# Minibinder mutations against a Nitriliruptor ArsR/SmtB protein

The target was an ArsR/SmtB family transcription factor from Nitriliruptor, possibly a single domain of the protein. Its binding site combined a helical surface, bearing histidine, proline and basic side chains, with neighbouring strands and loops. All structures and outcomes here are computer predictions, not measurements.

Target sequence: MATVQTQLGAGEALDGLAVLADPVRRQLLVHLVDRDVCTCGDLVEELGVGQPTVSHHLKVLREAGLVAGERCGRYVNYTVVPERLRALGASVAALGERAAERPNAC

Starting binder, 91 residues: SSSSEKMAKEIEEVFKKFLEKHGLDPKDAKKYKDVLLEAVEVLRKDGYPVDVDNLQEIMIHAMQEAGDKVTDEEIRELMKKIVKIVDKYLN

Structure prediction before any mutation:
């Protein structure tokens, strides 16, 4: 269990939530978790979303640290960064735990 | 509008010259122009700048089917020209 509740400050951890508010980015992330290795082309074909959309959202996810890209020849192979996702989840859970510790004053 | 059509035509012409320079089929210029225009819309809708880095990210993937005759750096130089055109019409 994360004894600090998160490895990140609350504001930094919750910035990842804003990135995942976009349903296409969530769909991409879920799809990547279920696959060993995915290129941009794989995601376009499998999800039926236009290539400019996939490429843009992958860049946003990569810049947020949620996805890593590894260049393999002319293609980039994308994977999820599990530590980053776990940190985000821990931050959300910590808020719930803090709220549960309060008496029902109102 | 005539302004939007002028931008699209300038972008297509830049792609056409680029493809010819690299021994590629200039008929693909229309396809790449359409992808570029879609990229502009995707970036603007998501609140991201239409700049060289963001366009390059999209167009590297779009142009991989052009074969191994084009490098990432050559695409970046192309995007510098495209950004100037986009700025001219969208500012």
């Amino acid at each position: 269990m994360a004894t600090v509740q998160t490895q990140l400050g609350a504001g930094e951890a919750l910035d990842g939530l804003a990135v995942l508010a976009d349903p296409v980015r969530r769909q991409l992330l879920v799809h990547l978790v279920d696959r060993d290795v995915c290129t941009c082309g794989d995601l376009v074909e499998e999800l039926g979303v236009g290539q400019p959309t996939v490429s843009h959202h992958l860049k946003v996810l990569r810049e947020a640290g949620l996805v890593a890209g590894e260049r393999c020849g002319r293609y980039v192979n994308y994977t999820v960064v599990p530590e980053r996702l776990r940190a985000l989840g821990a931050s959300v859970a910590a808020l719930g735990e803090r709220a549960a510790e309060r008496p029902n004053a109102c | 509008s005539s302004s939007s059509e002028k931008m699209a035509k300038e972008i297509e012409e830049v792609f056409k010259k680029f493809l010819e320079k690299h021994g590629l089929d200039p008929k693909d210029a229309k396809k790449y122009k359409d992808v570029l225009l879609e990229a502009v819309e995707v970036l603007r809708k998501d609140g991201y700048p239409v700049d060289v880095d963001n366009l390059q990210e999209i167009m590297i993937h779009a142009m991989q089917e052009a074969g191994d005759k084009v490098t990432d750096e050559e695409i970046r130089e192309l995007m510098k020209k495209i950004v100037k055109i986009v700025d001219k019409y969208l500012n």

Helix 2 of the binder and the following loop lay against target Pro52, Thr53, His56 and Val60. Helix 3 ran past target Lys59, Ser55 and Gln51 towards Cys40 and Tyr75, and helix 4 reached target Arg71. Every mutation was made in the binder, and each mutant was compared with the parent sequence, meaning the best design up to that point.

## Helix 2 and its loop, with neighbours on helix 3

With tyrosine 48 changed to leucine and alanine 62 to glycine, interaction with the target was predicted to be strongly disfavoured. In the parent sequence, the loop residue Tyr48 rested on target His56 and Val60, while Ala62 in helix 3 only grazed target Gln51. The mutant could not be placed reliably on the target. Losing the ring or making the helix more flexible could each have been responsible.

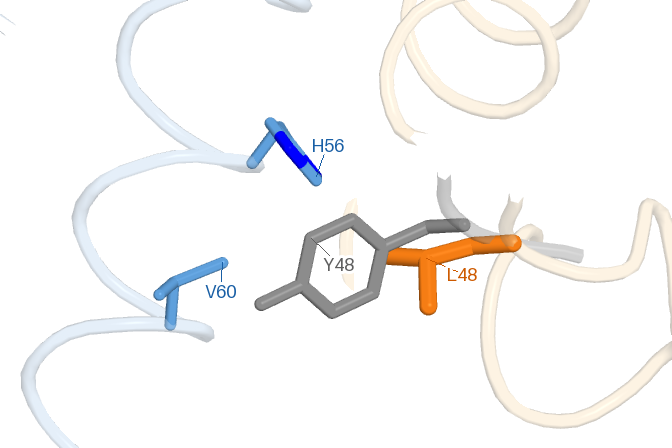
Tyrosine 48 to leucine near target His56 and Val60, with the old side chain gray, the new one orange and target residues blue. The close-ups each come from a single predicted structure, whose polar contacts are dashed; the description keeps to bonds found in a majority of the models.

For tyrosine 48 to glutamate with alanine 62 to tyrosine, affinity was estimated to be far below that of the parent sequence. Again, no dependable bound structure emerged. A carboxylate is a poor partner for target Val60, and a large ring may not have fitted at binder position 62, but the effects could not be separated.

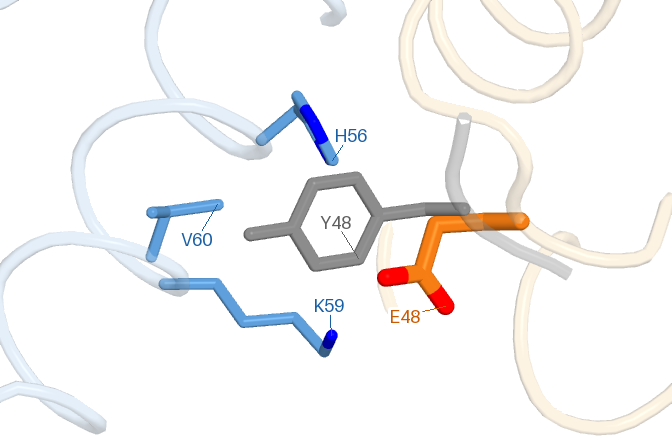
Tyrosine 48 to glutamate, with target His56, Lys59 and Val60.

Leucine 43 to isoleucine strengthened predicted binding, and this mutant became the parent sequence. Both side chains sat against target His56 from helix 2. Branching closer to the backbone may have given a better fit, although the unchanged contacts did not explain the gain.

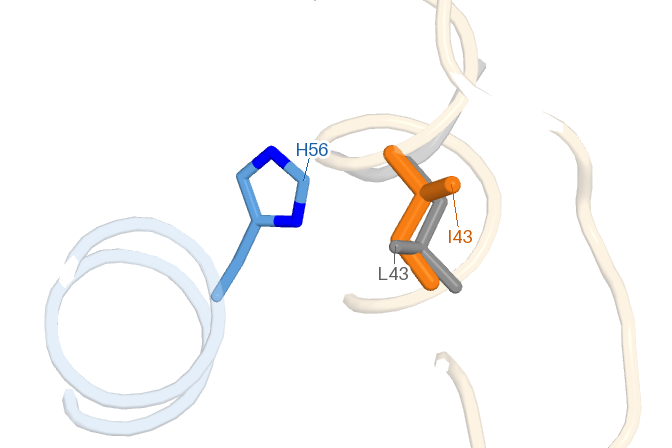
Leucine 43 to isoleucine beside target His56.

Changing histidine 61 to leucine and aspartate 68 to glutamate did not appreciably alter the computed affinity, so neither was kept. Leu61 in helix 3 touched target Cys40 and Gln51 as histidine had, suggesting that the imidazole was dispensable. Loop position 68 had no lasting contact in either form. Binder Glu57 and Gln64 stopped lying against target Lys59 and Tyr75, respectively, at no evident net cost.

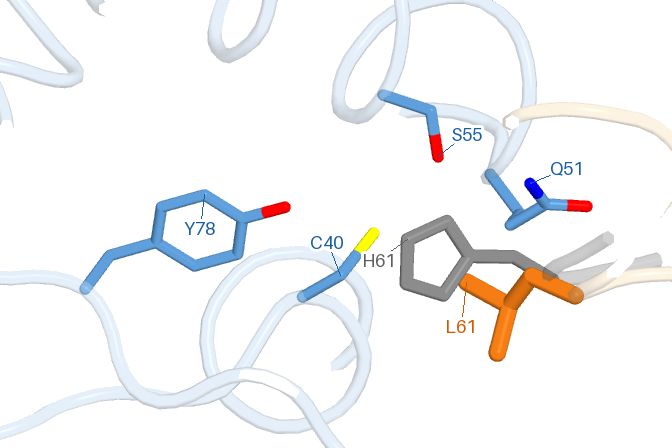
Histidine 61 to leucine among target Cys40, Gln51, Ser55 and Tyr78.

After aspartate 46 to leucine and tyrosine 48 to alanine, the modelled grip on the target loosened sharply. Asp46 in helix 2 had formed a salt bridge with target Arg25 and a hydrogen bond with His56, despite the nearby negative charge of target Asp22. Leucine lay against target His56 and His57 but could make neither bond. Ala48 scarcely reached His56 and left Val60 behind, so polar and nonpolar contacts disappeared together.

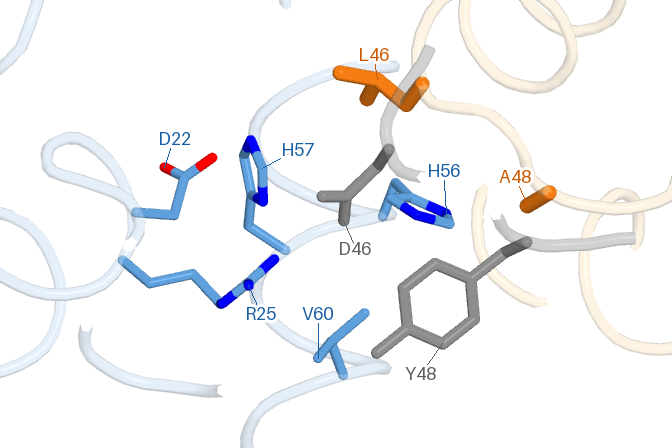
Aspartate 46 to leucine and tyrosine 48 to alanine, with target Asp22, Arg25, His56, His57 and Val60.

## Helix 3 and the edges of the site

The interface after alanine 39 to leucine and glutamine 64 to isoleucine was predicted to be much less stable. Leu39 in helix 2 only brushed target Pro52 and His56. Gln64 in helix 3 had hydrogen-bonded to the backbone of target Arg74 and leaned on Tyr75, whereas isoleucine simply touched Arg74. Binder Ile58 also lost target Gln51 and Pro52, and binder His61 lost target Cys40. Despite new contacts from helix 2, the added bulk may have unseated helix 3.

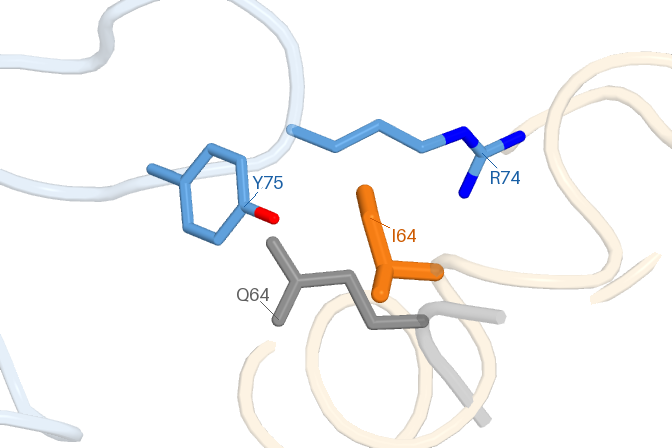
Glutamine 64 to isoleucine near target Arg74 and Tyr75.

With glycine 67 changed to glutamine, the predicted interaction was essentially unaffected, and the mutation was not retained. Glycine in this loop had hardly touched target Arg74, while glutamine lay against it and formed a hydrogen bond. Such a bond at the rim may do little more than replace one with water.

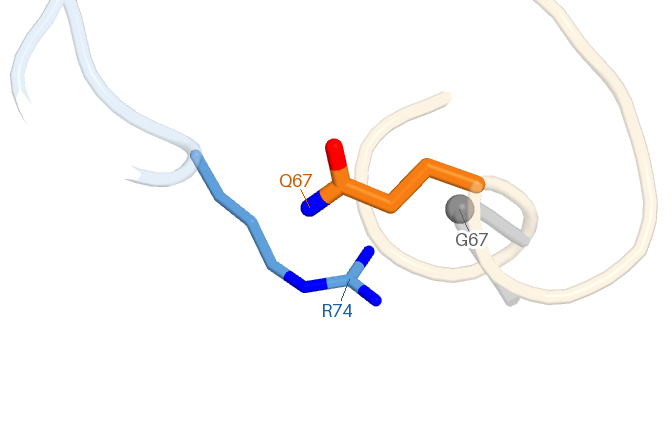
Glycine 67 to glutamine beside target Arg74.

The affinity of the isoleucine 58 to tyrosine mutant was estimated to be far lower than that of the parent sequence. Ile58 in helix 3 had nestled against target Pro52, Ser55 and His56, with a backbone hydrogen bond to Gln51. No reliable complex was obtained with tyrosine, whose ring was probably too large for this central position.

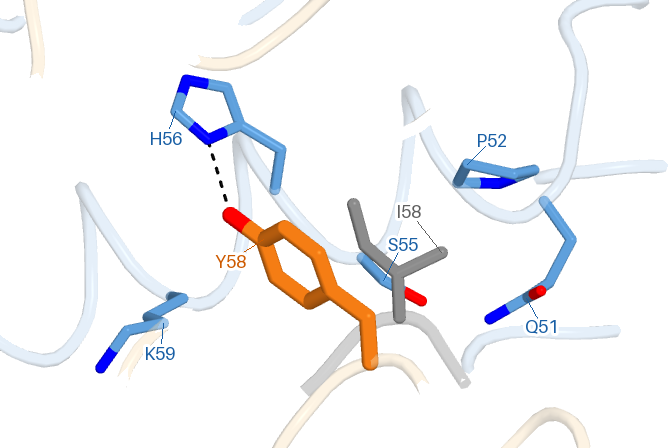
Isoleucine 58 to tyrosine among target Gln51, Pro52, Ser55, His56 and Lys59.

Glutamate 38 to alanine with aspartate 72 to glutamate left predicted binding about the same, and the parent sequence stayed. Ala38 in helix 2 still met target Pro52, suggesting that this contact needed no charge. Glu72 in helix 4 preserved the salt bridge to target Arg71, which appeared to accept either acid.

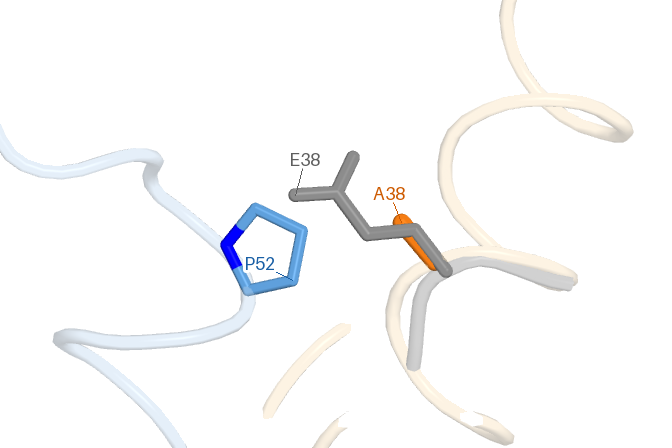
Glutamate 38 to alanine beside target Pro52.

Changing lysine 6 to leucine and histidine 61 to asparagine made little difference to the computed affinity, and the pair was set aside. Position 6 in helix 1 had no persistent target contact. Asn61 exchanged histidine's packing on target Cys40 and Gln51 for a hydrogen bond to Ser55, apparently an even trade in this background.

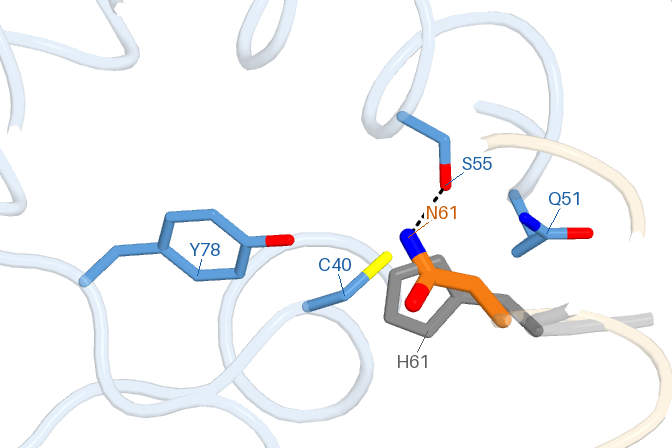
Histidine 61 to asparagine, with target Cys40, Gln51, Ser55 and Tyr78.

## The surfaces around target His56 and Gln51

The modelled grip of the aspartate 46 to glutamate mutant loosened greatly. Glutamate kept the salt bridge to target Arg25 and the hydrogen bond to His56, and remained near Asp22, but no longer lay against the His56 ring. Farther away, binder Gln64 lost its bond to the target Arg74 backbone. Charge alone was not enough, and the extra methylene probably disturbed a close fit.

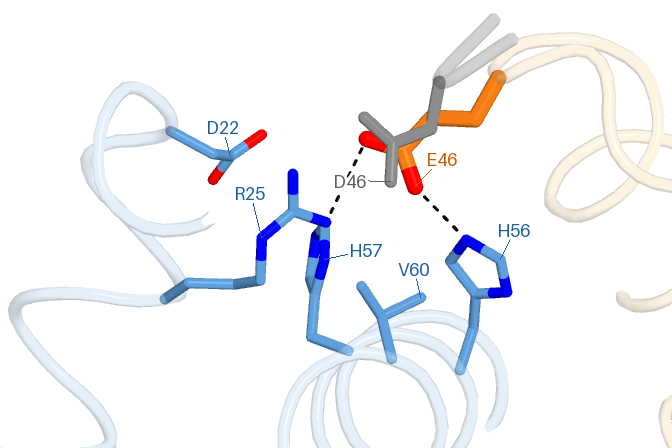
Aspartate 46 to glutamate, with target Asp22, Arg25, His56 and His57.

Aspartate 53 to glutamate with alanine 62 to threonine, both in helix 3, gave an interface predicted to be less stable. Asp53 had skimmed target Lys59, whereas the longer Glu53 approached target Glu63, a like charge. Thr62 gained a hydrogen bond to target Gln51, but binder Ile58 lost its backbone bond to that residue and its contact with Ser55. Repulsion or crowding could have accounted for the decline.

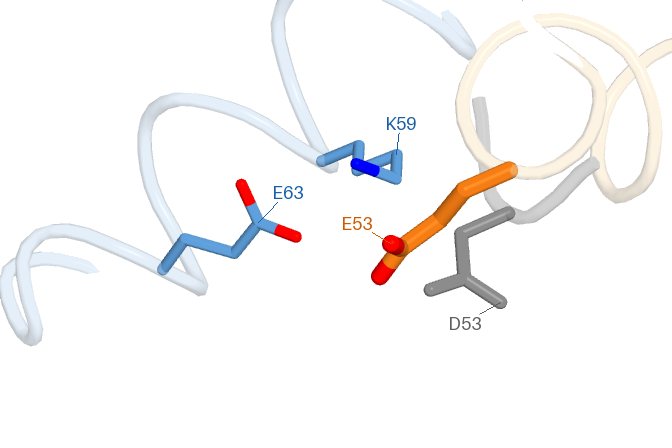
Aspartate 53 to glutamate near target Lys59 and Glu63.

With alanine 39 changed to glycine and histidine 61 to tyrosine, the predicted interaction was favoured, and both mutations entered the parent sequence. Gly39, like alanine, only grazed target Pro52. Tyr61 kept target Cys40 and Gln51 and extended to Gly41, hydrogen-bonding to its backbone. Binder Ile58 slipped off target Ser55, and binder Gln64 lost its bond to the target Arg74 backbone. The ring's reach or extra room near Pro52 may have helped, but neither mutation was tested alone.

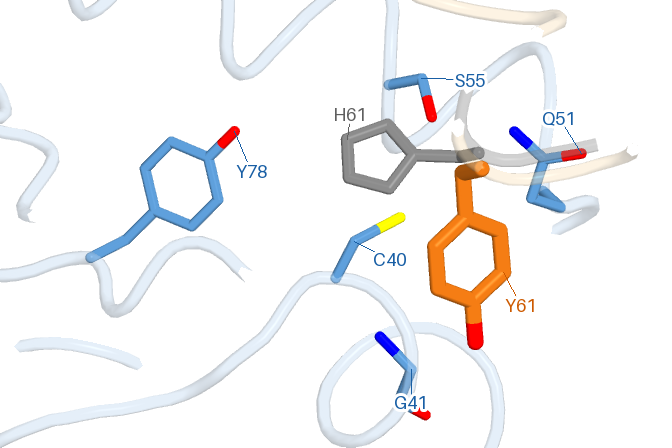
Histidine 61 to tyrosine, with target Cys40, Gly41, Gln51, Ser55 and Tyr78.

For isoleucine 43 to arginine, estimated affinity fell far below that of the parent sequence. Arginine kept contact with target His56, added a hydrogen bond to it and reached target Lys59. However, Lys59 lost its hydrogen bond with binder Asn54 and its packing with binder Glu57. A long positive side chain beside a lysine was probably a poor substitute for a compact hydrophobic one.

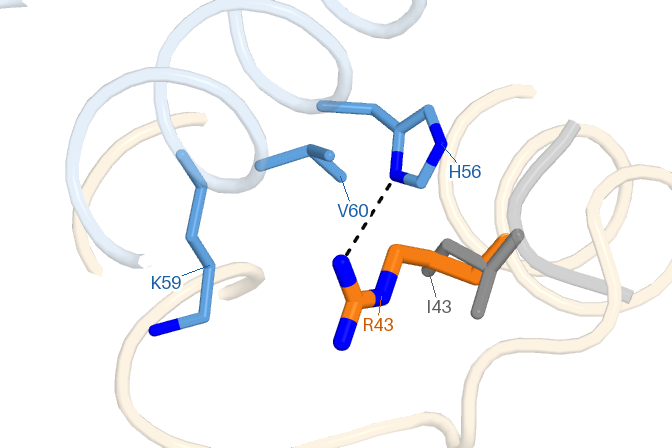
Isoleucine 43 to arginine near target His56, Lys59 and Val60.

Glycine 47 to leucine with glutamine 64 to methionine left predicted binding roughly unchanged, and neither was adopted. Loop position 47 formed no stable contact either way. In this parent sequence, Gln64 touched target Tyr75 and used its own backbone to hydrogen-bond to Arg74. Methionine lost the bond but lay along both residues, so its flexible nonpolar chain may have compensated.

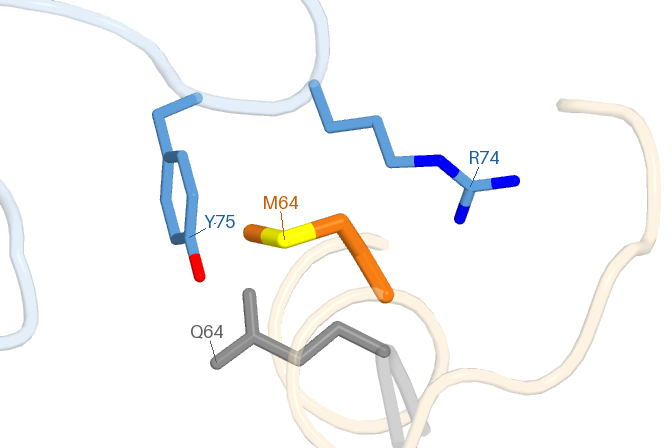
Glutamine 64 to methionine beside target Arg74 and Tyr75.

Changing valine 42 to asparagine and asparagine 54 to glutamate greatly decreased the computed affinity. Val42 in helix 2 had bridged target Thr53 and His56, whereas Asn42 hydrogen-bonded to Thr53 and let go of His56. In helix 3, Glu54 replaced a hydrogen bond to target Lys59 with a salt bridge and also bonded to His56. These polar gains may not have repaid the lost hydrophobic packing and the cost of shedding water.

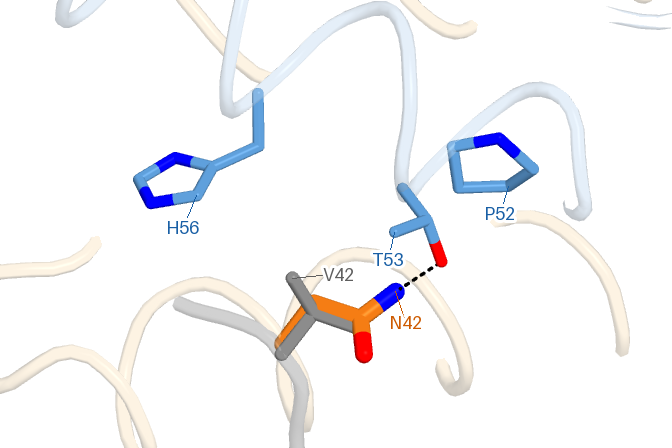
Valine 42 to asparagine, with target Pro52, Thr53 and His56.

## Contacts from target Tyr78 across to Arg25

After tyrosine 61 to asparagine and lysine 69 to aspartate, the modelled grip tightened, and this mutant became the parent sequence. Asn61 gave up target Gly41 and Gln51, kept Cys40 and hydrogen-bonded to Ser55 and Tyr78. Binder Glu57 also bonded to target Tyr78, binder Ile58 regained target Ser55, and binder Gln64 bonded to target Arg71. Asp69, in a loop, had no steady partner, though its charge might have suited the nearby target arginines. Since Asn61 had brought no gain when paired with Leu6, its benefit may have depended on Gly39 or Asp69.

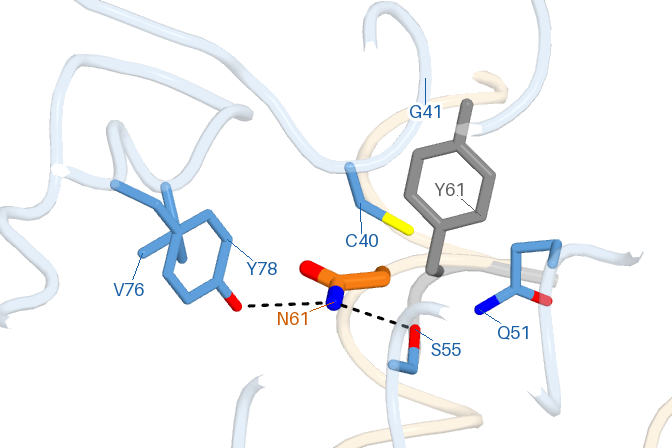
Tyrosine 61 to asparagine among target Cys40, Gly41, Gln51, Ser55 and Tyr78.

The interface after tyrosine 48 to phenylalanine was predicted to be about as stable as before, and tyrosine was retained. Phenylalanine covered target His56 and Val60 just as tyrosine had. The hydroxyl therefore seemed dispensable, consistent with the ring providing the useful contact.

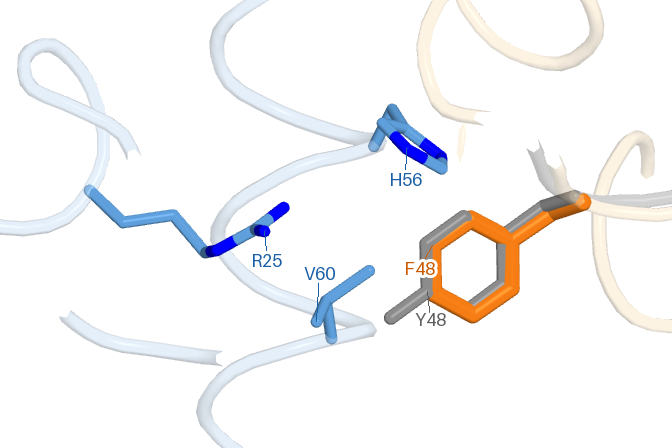
Tyrosine 48 to phenylalanine, with target Arg25, His56 and Val60.

With aspartate 46 changed to threonine and aspartate 53 to phenylalanine, the predicted interaction was disfavoured, so the parent sequence stood. Thr46 kept both the packing and the hydrogen bond with target His56 but lost the Arg25 salt bridge. Phe53 spread onto target Lys59 and Glu63. The missing salt bridge was a plausible cause, though the paired mutations left this uncertain.

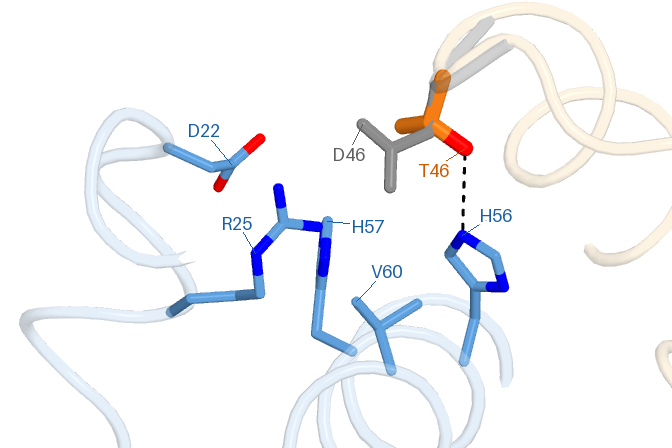
Aspartate 46 to threonine, with target Asp22, Arg25, His56 and His57.

## The complete interface

The best design carried leucine 43 to isoleucine, alanine 39 to glycine, histidine 61 to asparagine (by way of tyrosine) and lysine 69 to aspartate. It was predicted to bind far better than the starting binder, with a confidently modelled interface.

Final sequence: SSSSEKMAKEIEEVFKKFLEKHGLDPKDAKKYKDVLLEGVEVIRKDGYPVDVDNLQEIMINAMQEAGDDVTDEEIRELMKKIVKIVDKYLN

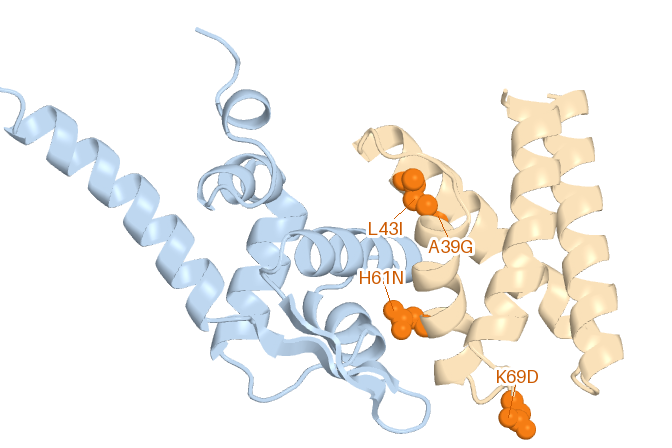
The final complex, with the target pale blue, the binder pale orange and side chains that differ from the start as orange spheres.

The predictions favoured a close fit around target Pro52, His56 and Val60, using compact hydrophobic residues at binder positions 42, 43 and 58 and an aromatic ring at 48. Aspartate was preferred at binder position 46, where it could both lie against target His56 and pair with Arg25.

Along helix 3, the best design set Asn54 against target Lys59, Glu57 against target Arg62 and Tyr78, and Asn61 against target Ser55 and Tyr78, although position 61 accepted varied side chains. Binder Glu65 bonded to the backbone of target Cys40 and Gly41, and either acid at binder position 72 served target Arg71. Binder positions 38, 47 and 67 appeared tolerant.

The clearest things to avoid, according to the predictions, were arginine at binder position 43, glutamate at 46 and tyrosine at 58. Paired mutations also cautioned against removing the ring at 48, making 42 polar, enlarging 39, or replacing Asp53 or Ala62. Extra hydrogen bonds did not in themselves improve predicted binding, and preserving the central packing appeared to matter more.